Design review of a minibinder against the Algihabitans albus DUF427 domain-containing protein

Target sequence, which may be one domain of the full protein: MAETKQKPRIDVVDLSETLEVLFNGEIITRSSRAKVLFEGSLPARYYVPASDVRLELLRPTATKTHCPWKGEANYFSIEVGGKVAEDAVWSYRNPIPEMTKIAGLLSFYPERVDKLHLV

Starting minibinder, 92 residues: QKKKKYRILLRIIVGGKLKEYEMIITKEELLKKIKDKKMREHVEKVLKEFEENEDEDMPNGSFTYTDENGKKYHVNLAIEKPGSIFSFYLKQ

Computed backbone of the complex, before any changes:
């Protein structure tokens, strides 16, 4: 009996739209190279290259989570003008082999920023 | 054949907006609701891949197409099989 037939399919699609994320009056990212990840009925998640993000505004944290279908996520807070969005950003730096297309990309919790939208 | 209803989540990104449609519907009814021929053909292909892989709990498929007016669509279709354990993973 093959144990692997229970995993959900994950689709990652290149977007033509630009992703914009705002926090405390600053544009954290405005990327024309966003990908959208679909994983079953979970909320769609947008991923962007780190080079499109104002990394000087990000603070690595000790938070880690594990997804059996993507790998270990590392987290960052966003800090702008003394205001902090705690653990608002995550990245799979070394995802499982099937997910290399999101390796090192950054994704954001929409509820932890002021605005996350496609333009 | 038997007309099984599925829980279907159709997600469409177009014009910078994500639109989600959740339906409990047969595959035949879903295809009839899709008016655009290109979208219908892609959806039908995804549904056939789902049928060919009976062991997947939450099969889904994505595609991108551009309509006659140059408008680009990013589409994802997710199907929850009856009795799937997918809802267990959603709680984690």

The site on the target combines strand residues, including D11, V36, F38 and Y46, with loops around R9, L15 to E17, and G40 to L42. From the binder's first strand, L9, R11 and I13 meet target S41, F38 and V36, respectively. Its third strand places M58 against target G40, and N60 and S62 beside target R9 and D11. Its fourth strand brings H74 to the target's L15 loop and N76 to target F38, while F86 and L90 on its third helix rest on target P8, G40 and L42.

All structures and binding effects here are model predictions, and experiments might show something different. Each candidate is made from the current lead, the best design so far, and compared with it. Swaps always refer to binder residues.

The first candidate is R11I, and predicted binding is sharply reduced. In the starting design, this first-strand arginine lies against target F38 and hydrogen-bonds to the backbone of target G40 and L42. With isoleucine, the model finds no reliable placement for the binder. Arginine probably suits the spot because its long chain can cover an aromatic ring while its tip reaches loop carbonyls. Isoleucine is shorter and cannot donate those bonds.

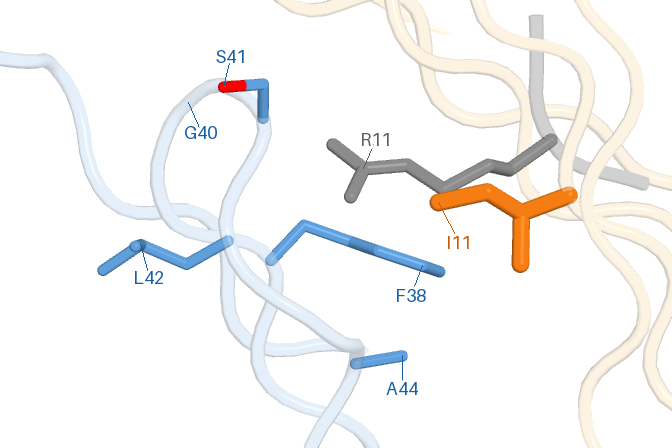
R11I laid onto the earlier pose near target F38, G40 and L42, with the old side chain in gray, the new one in orange and target residues in blue. These views use one predicted model apiece and draw its polar contacts as dashes; only those that persist from model to model count as bonds in the text.

D55E leaves predicted binding essentially unchanged. Either acid at this loop position only grazes target Q6, so the extra methylene seems to find nothing useful. The starting design remains the current lead.

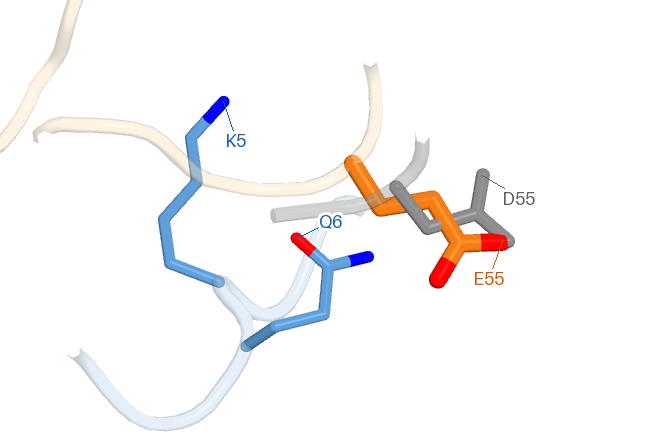
D55E beside target K5 and Q6.

With F86L, predicted affinity stays about the same. The phenylalanine on the third helix rests against target P8 and G40, whereas leucine only brushes target S41. Losing that packing costs little, which suggests that the ring contributes less than its contacts imply. The swap is not kept.

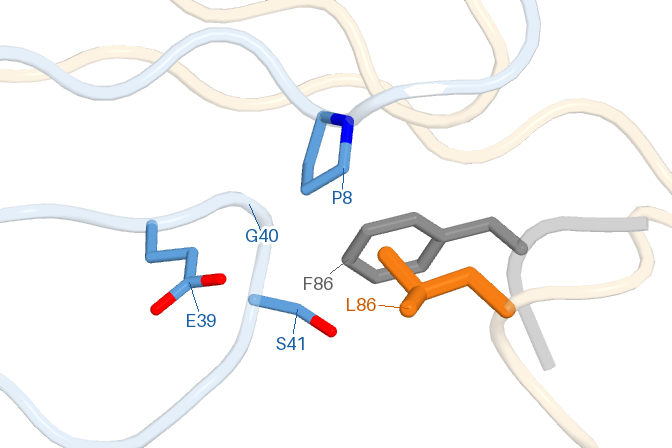
F86L with target P8, E39, G40 and S41.

I13R is predicted to impair binding severely. The first-strand isoleucine makes a nonpolar contact with target V36, and the arginine variant has no dependable bound pose. A likely reason is that a long, charged side chain fits poorly where a compact hydrophobic one meets valine.

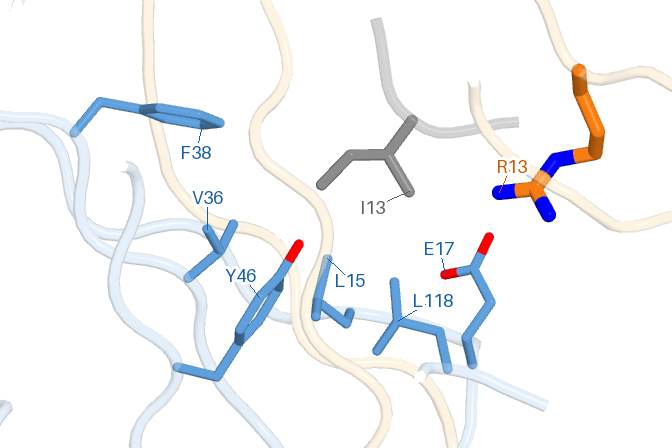
I13R overlaid on the earlier pose, among target L15, V36, F38 and Y46.

L18D is expected to hurt greatly. Leucine on the second strand has only marginal contact with target A44 and Y46, yet with aspartate the binder can no longer be placed with confidence. Such light contacts do not explain the size of the loss. Aspartate may weaken the binder's sheet, being a poor strand former, or put a charge too near a nonpolar surface.

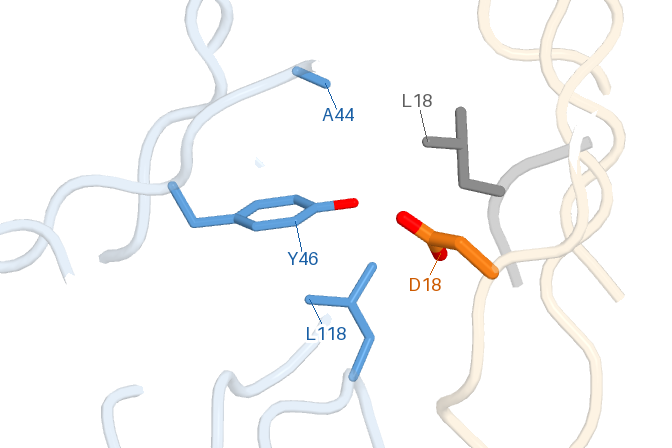
L18D overlaid on the earlier pose, near target A44, Y46 and L118.

The pair I13Y/D55E gives much lower predicted affinity. Before the swaps, binder I13 sits against target V36 and binder D55 skims target Q6; afterward, no convincing complex forms in the model. Since D55E alone is neutral, suspicion falls on the tyrosine, whose ring may be too large for the space beside target V36.

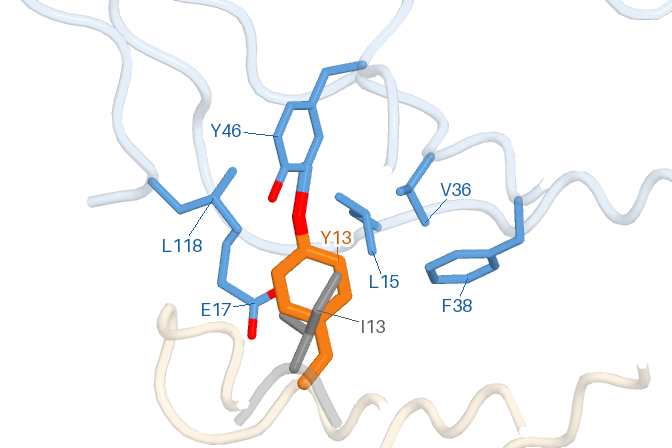
The I13Y swap of the pair, with target L15, V36, F38 and Y46.

E49K makes no appreciable difference to predicted binding. Neither side chain at this second-helix position keeps a steady contact with the target, which may be why the charge reversal is tolerated. Elsewhere, binder H74 loses its hydrogen bond to target S16 without evident cost. The swap is set aside.

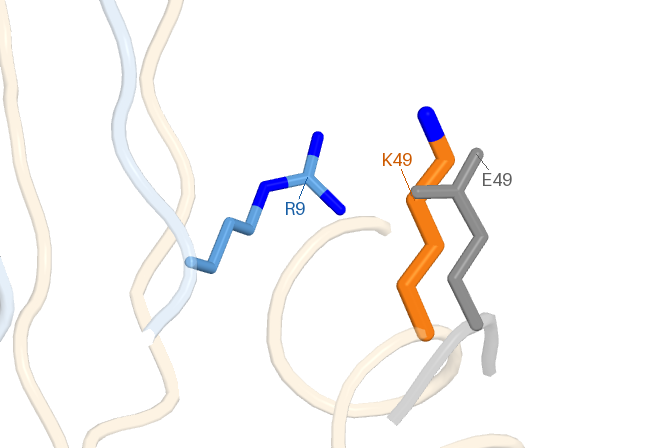
E49K and target R9.

With N60K/S62M, the modelled interface deteriorates badly. On the third strand, binder N60 packs against target R9 and shares hydrogen bonds with it that involve both backbones. Binder S62 bonds to target D11 through its own backbone and its hydroxyl. The variant yields no trustworthy pose. Lysine brings a positive charge near an arginine, and methionine replaces the hydroxyl with bulk, so either could upset this close polar pairing; their effects cannot be separated.

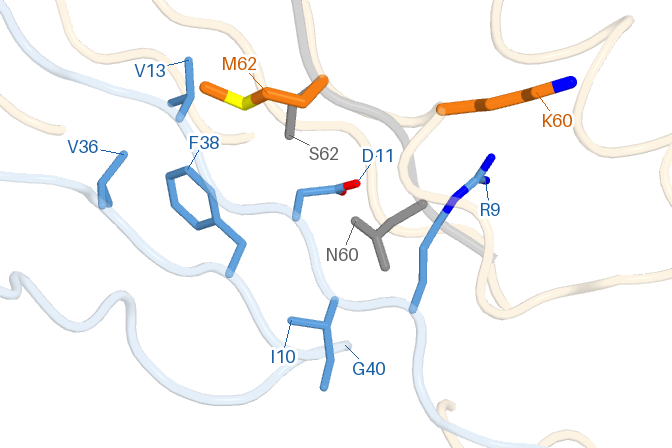
N60K/S62M with target R9, I10, D11 and F38.

For N76K, predicted affinity is far lower. The fourth-strand asparagine lies against target F38, and with lysine the binder's position becomes uncertain. Binder R11 uses the same ring, so a longer, positive side chain may crowd or repel it. The current lead is still the starting design.

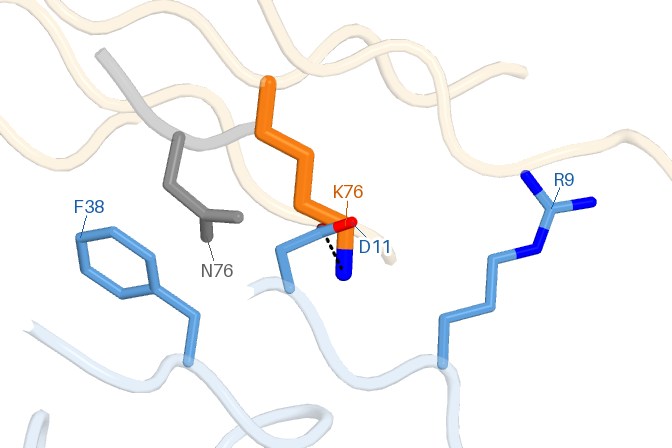
N76K with target R9, D11 and F38.

K72L is predicted to improve binding, and this candidate becomes the current lead. Lysine on the fourth strand only brushes target S16, while leucine lightly touches both S16 and E17. Binder H74 also loses its hydrogen bond to target S16. These small changes do not account for the gain, though leucine may help steady the binder's strand at the rim of the site.

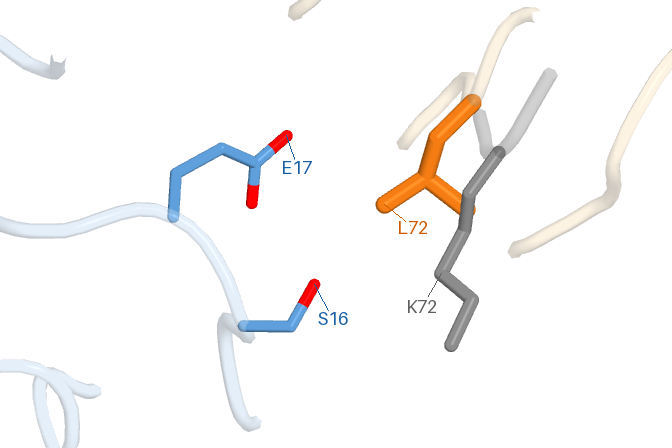
K72L beside target S16 and E17.

Adding G61A leaves predicted affinity about level. Both glycine and alanine on the third strand make only glancing contact with target D11, although the binder shifts on the target. The added methyl seems to be accommodated without offering anything, and glycine stays.

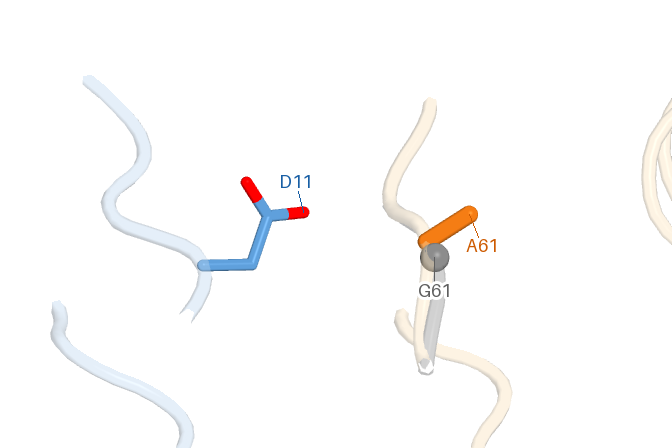
G61A beside target D11.

Y89Q is expected neither to help nor to hurt. The third-helix tyrosine has no lasting target contact, whereas glutamine packs against target L42. The pose shifts, and binder Q92 comes to rest on target W90. These extra contacts bring no net predicted benefit, and the swap is not carried forward.

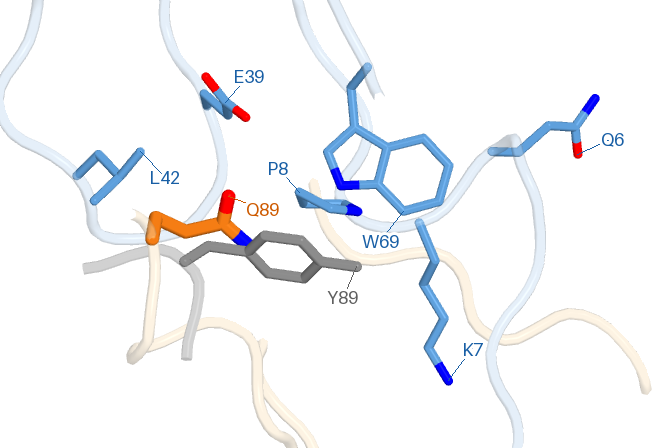
Y89Q with target P8, E39, L42 and W69.

With N53M/A78L, the modelled interface improves, and both swaps join K72L in the current lead. Binder loop position 53 goes from having no steady contact to laying a methionine against target R9. On the fourth strand, alanine scarcely reaches target G40, while leucine packs against both G40 and S41. Glycine leaves the target backbone exposed, so a larger nonpolar side chain can plausibly settle on it. Both swaps add packing, and neither is tested alone, so the credit cannot be assigned.

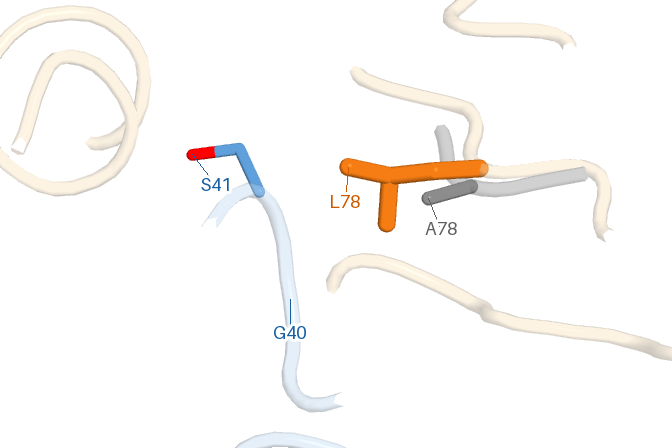
The A78L swap of the pair, with target G40 and S41.

Predicted affinity is higher with P59Y, which is carried forward. Neither proline nor tyrosine at this third-strand position holds a contact with the target. Indeed, binder M53 stops packing against target R9, binder N60 loses the bond from its own backbone to that arginine, and binder S62 loses its packing against target D11. The contacts therefore leave the gain unexplained. One possibility is that removing proline, with its constrained backbone and missing amide hydrogen, favors a more regular strand.

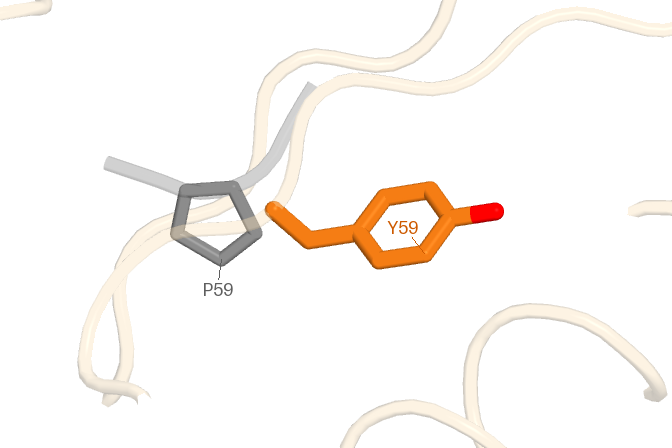
P59Y, with no target residue close enough to be drawn.

I13Y, now tried alone on the current lead, greatly reduces predicted binding. Isoleucine packs against target V36, and with tyrosine the model cannot settle on a complex. This supports the reading that tyrosine is responsible in the earlier pair. Arginine and tyrosine are both larger and more polar than isoleucine, so size, polarity or both may be the problem.

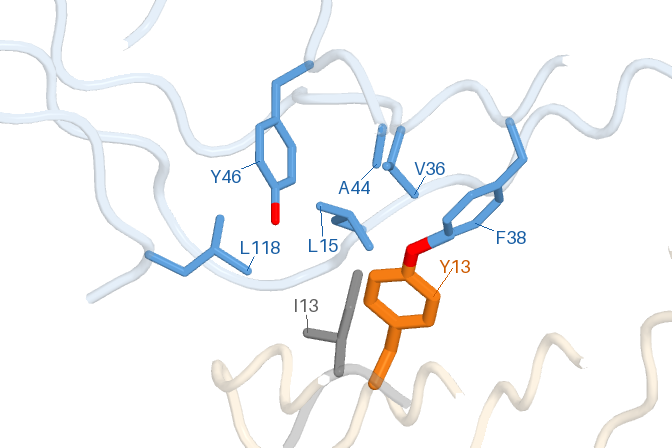
I13Y overlaid on the earlier pose, among target V36, F38, A44 and Y46.

L9Y is predicted to impair binding heavily and is dropped. Both leucine and tyrosine on the first strand lie against target S41, so the contact itself offers no explanation. The bulkier, more rigid ring may fit less well against this loop.

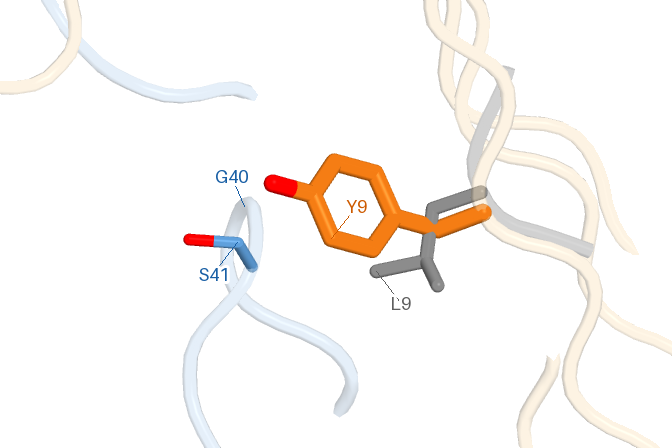
L9Y with target G40 and S41.

Under R11F, the modelled interface deteriorates greatly. Arginine's packing against target F38 and its bonds to the backbone of target G40 and L42 disappear. The binder adopts a different pose, in which phenylalanine merely grazes target Y46. Neither an aliphatic nor an aromatic replacement serves here, which suggests that arginine's reach and hydrogen bonds help fix the binder's orientation.

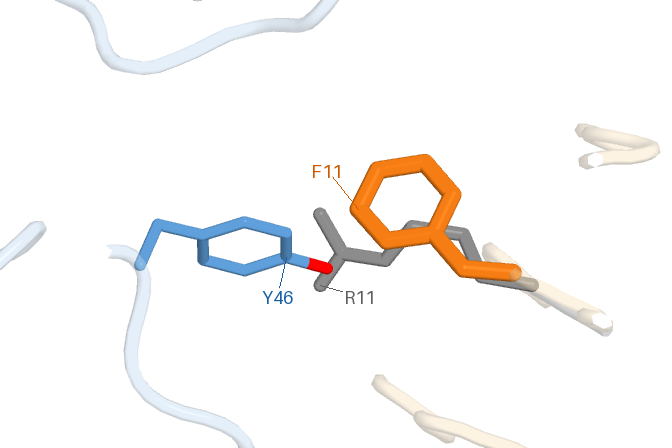
R11F near target Y46, with the old binder laid onto the new pose.

M58E is expected to help, and it is kept. This third-strand methionine, which packs against target G40 in the starting design, only skims target P8 and R9 in the current lead. Glutamate retains a light touch on R9. Attraction to that arginine is a plausible reason for the gain, although no salt bridge is seen in the model.

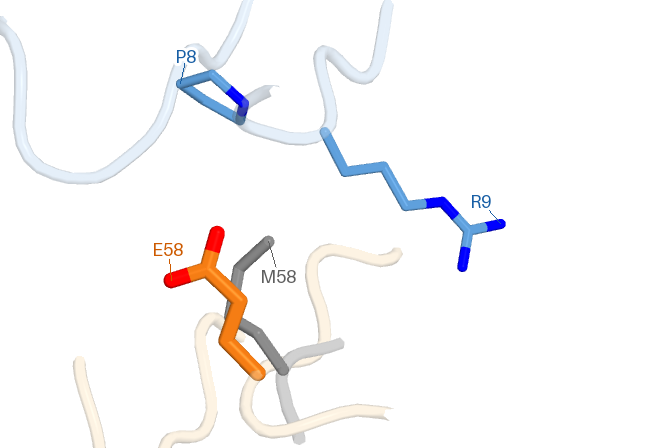
M58E beside target P8 and R9.

The best design overall carries N53M/M58E/P59Y/K72L/A78L. Its predicted binding is much improved over the start, and its interface is modelled with confidence.

Final sequence: QKKKKYRILLRIIVGGKLKEYEMIITKEELLKKIKDKKMREHVEKVLKEFEEMEDEDEYNGSFTYTDENGKLYHVNLLIEKPGSIFSFYLKQ

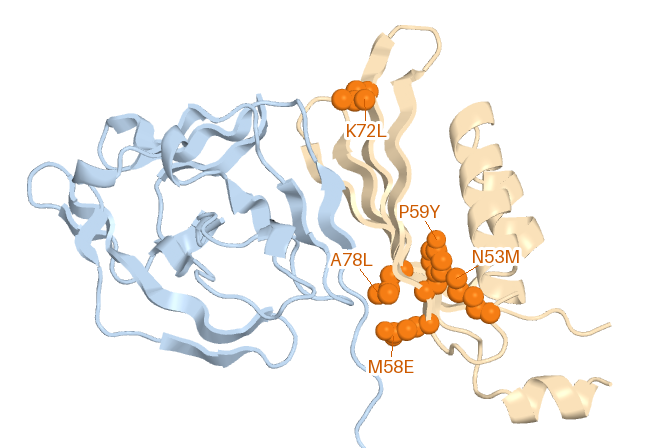
The whole final complex, with the target in pale blue, the binder in pale orange and side chains that differ from the start as orange spheres.

The predictions favor a binder whose sheet fits closely over target V36, F38 and the G40 to L42 loop. On the binder's first strand, that means arginine at 11 to cover target F38 and bond to the loop backbone, flanked by aliphatic L9 against target S41 and I13 against target V36. Small polar residues suit the neighboring strands. Binder N60 bonds to the backbone of target R9 and F38, binder S62 bonds to target D11, and binder N76 rests on target F38. Binder H74 packs against target L15 and bonds to target E17, though no swap tests it.

Around this center, the predictions favor leucine at binder position 78 against target G40 and S41, tested only together with methionine at 53. They also favor leucine at 72, tyrosine at 59 and glutamate at 58, all with little or no direct target contact. They argue against hydrophobic replacements for binder R11, tyrosine at 9, large polar side chains at 13, aspartate at 18, lysine at 76, and the lysine and methionine pair at 60 and 62. Among these candidates, predicted affinity rises when the central contacts are preserved and the positions around them are adjusted.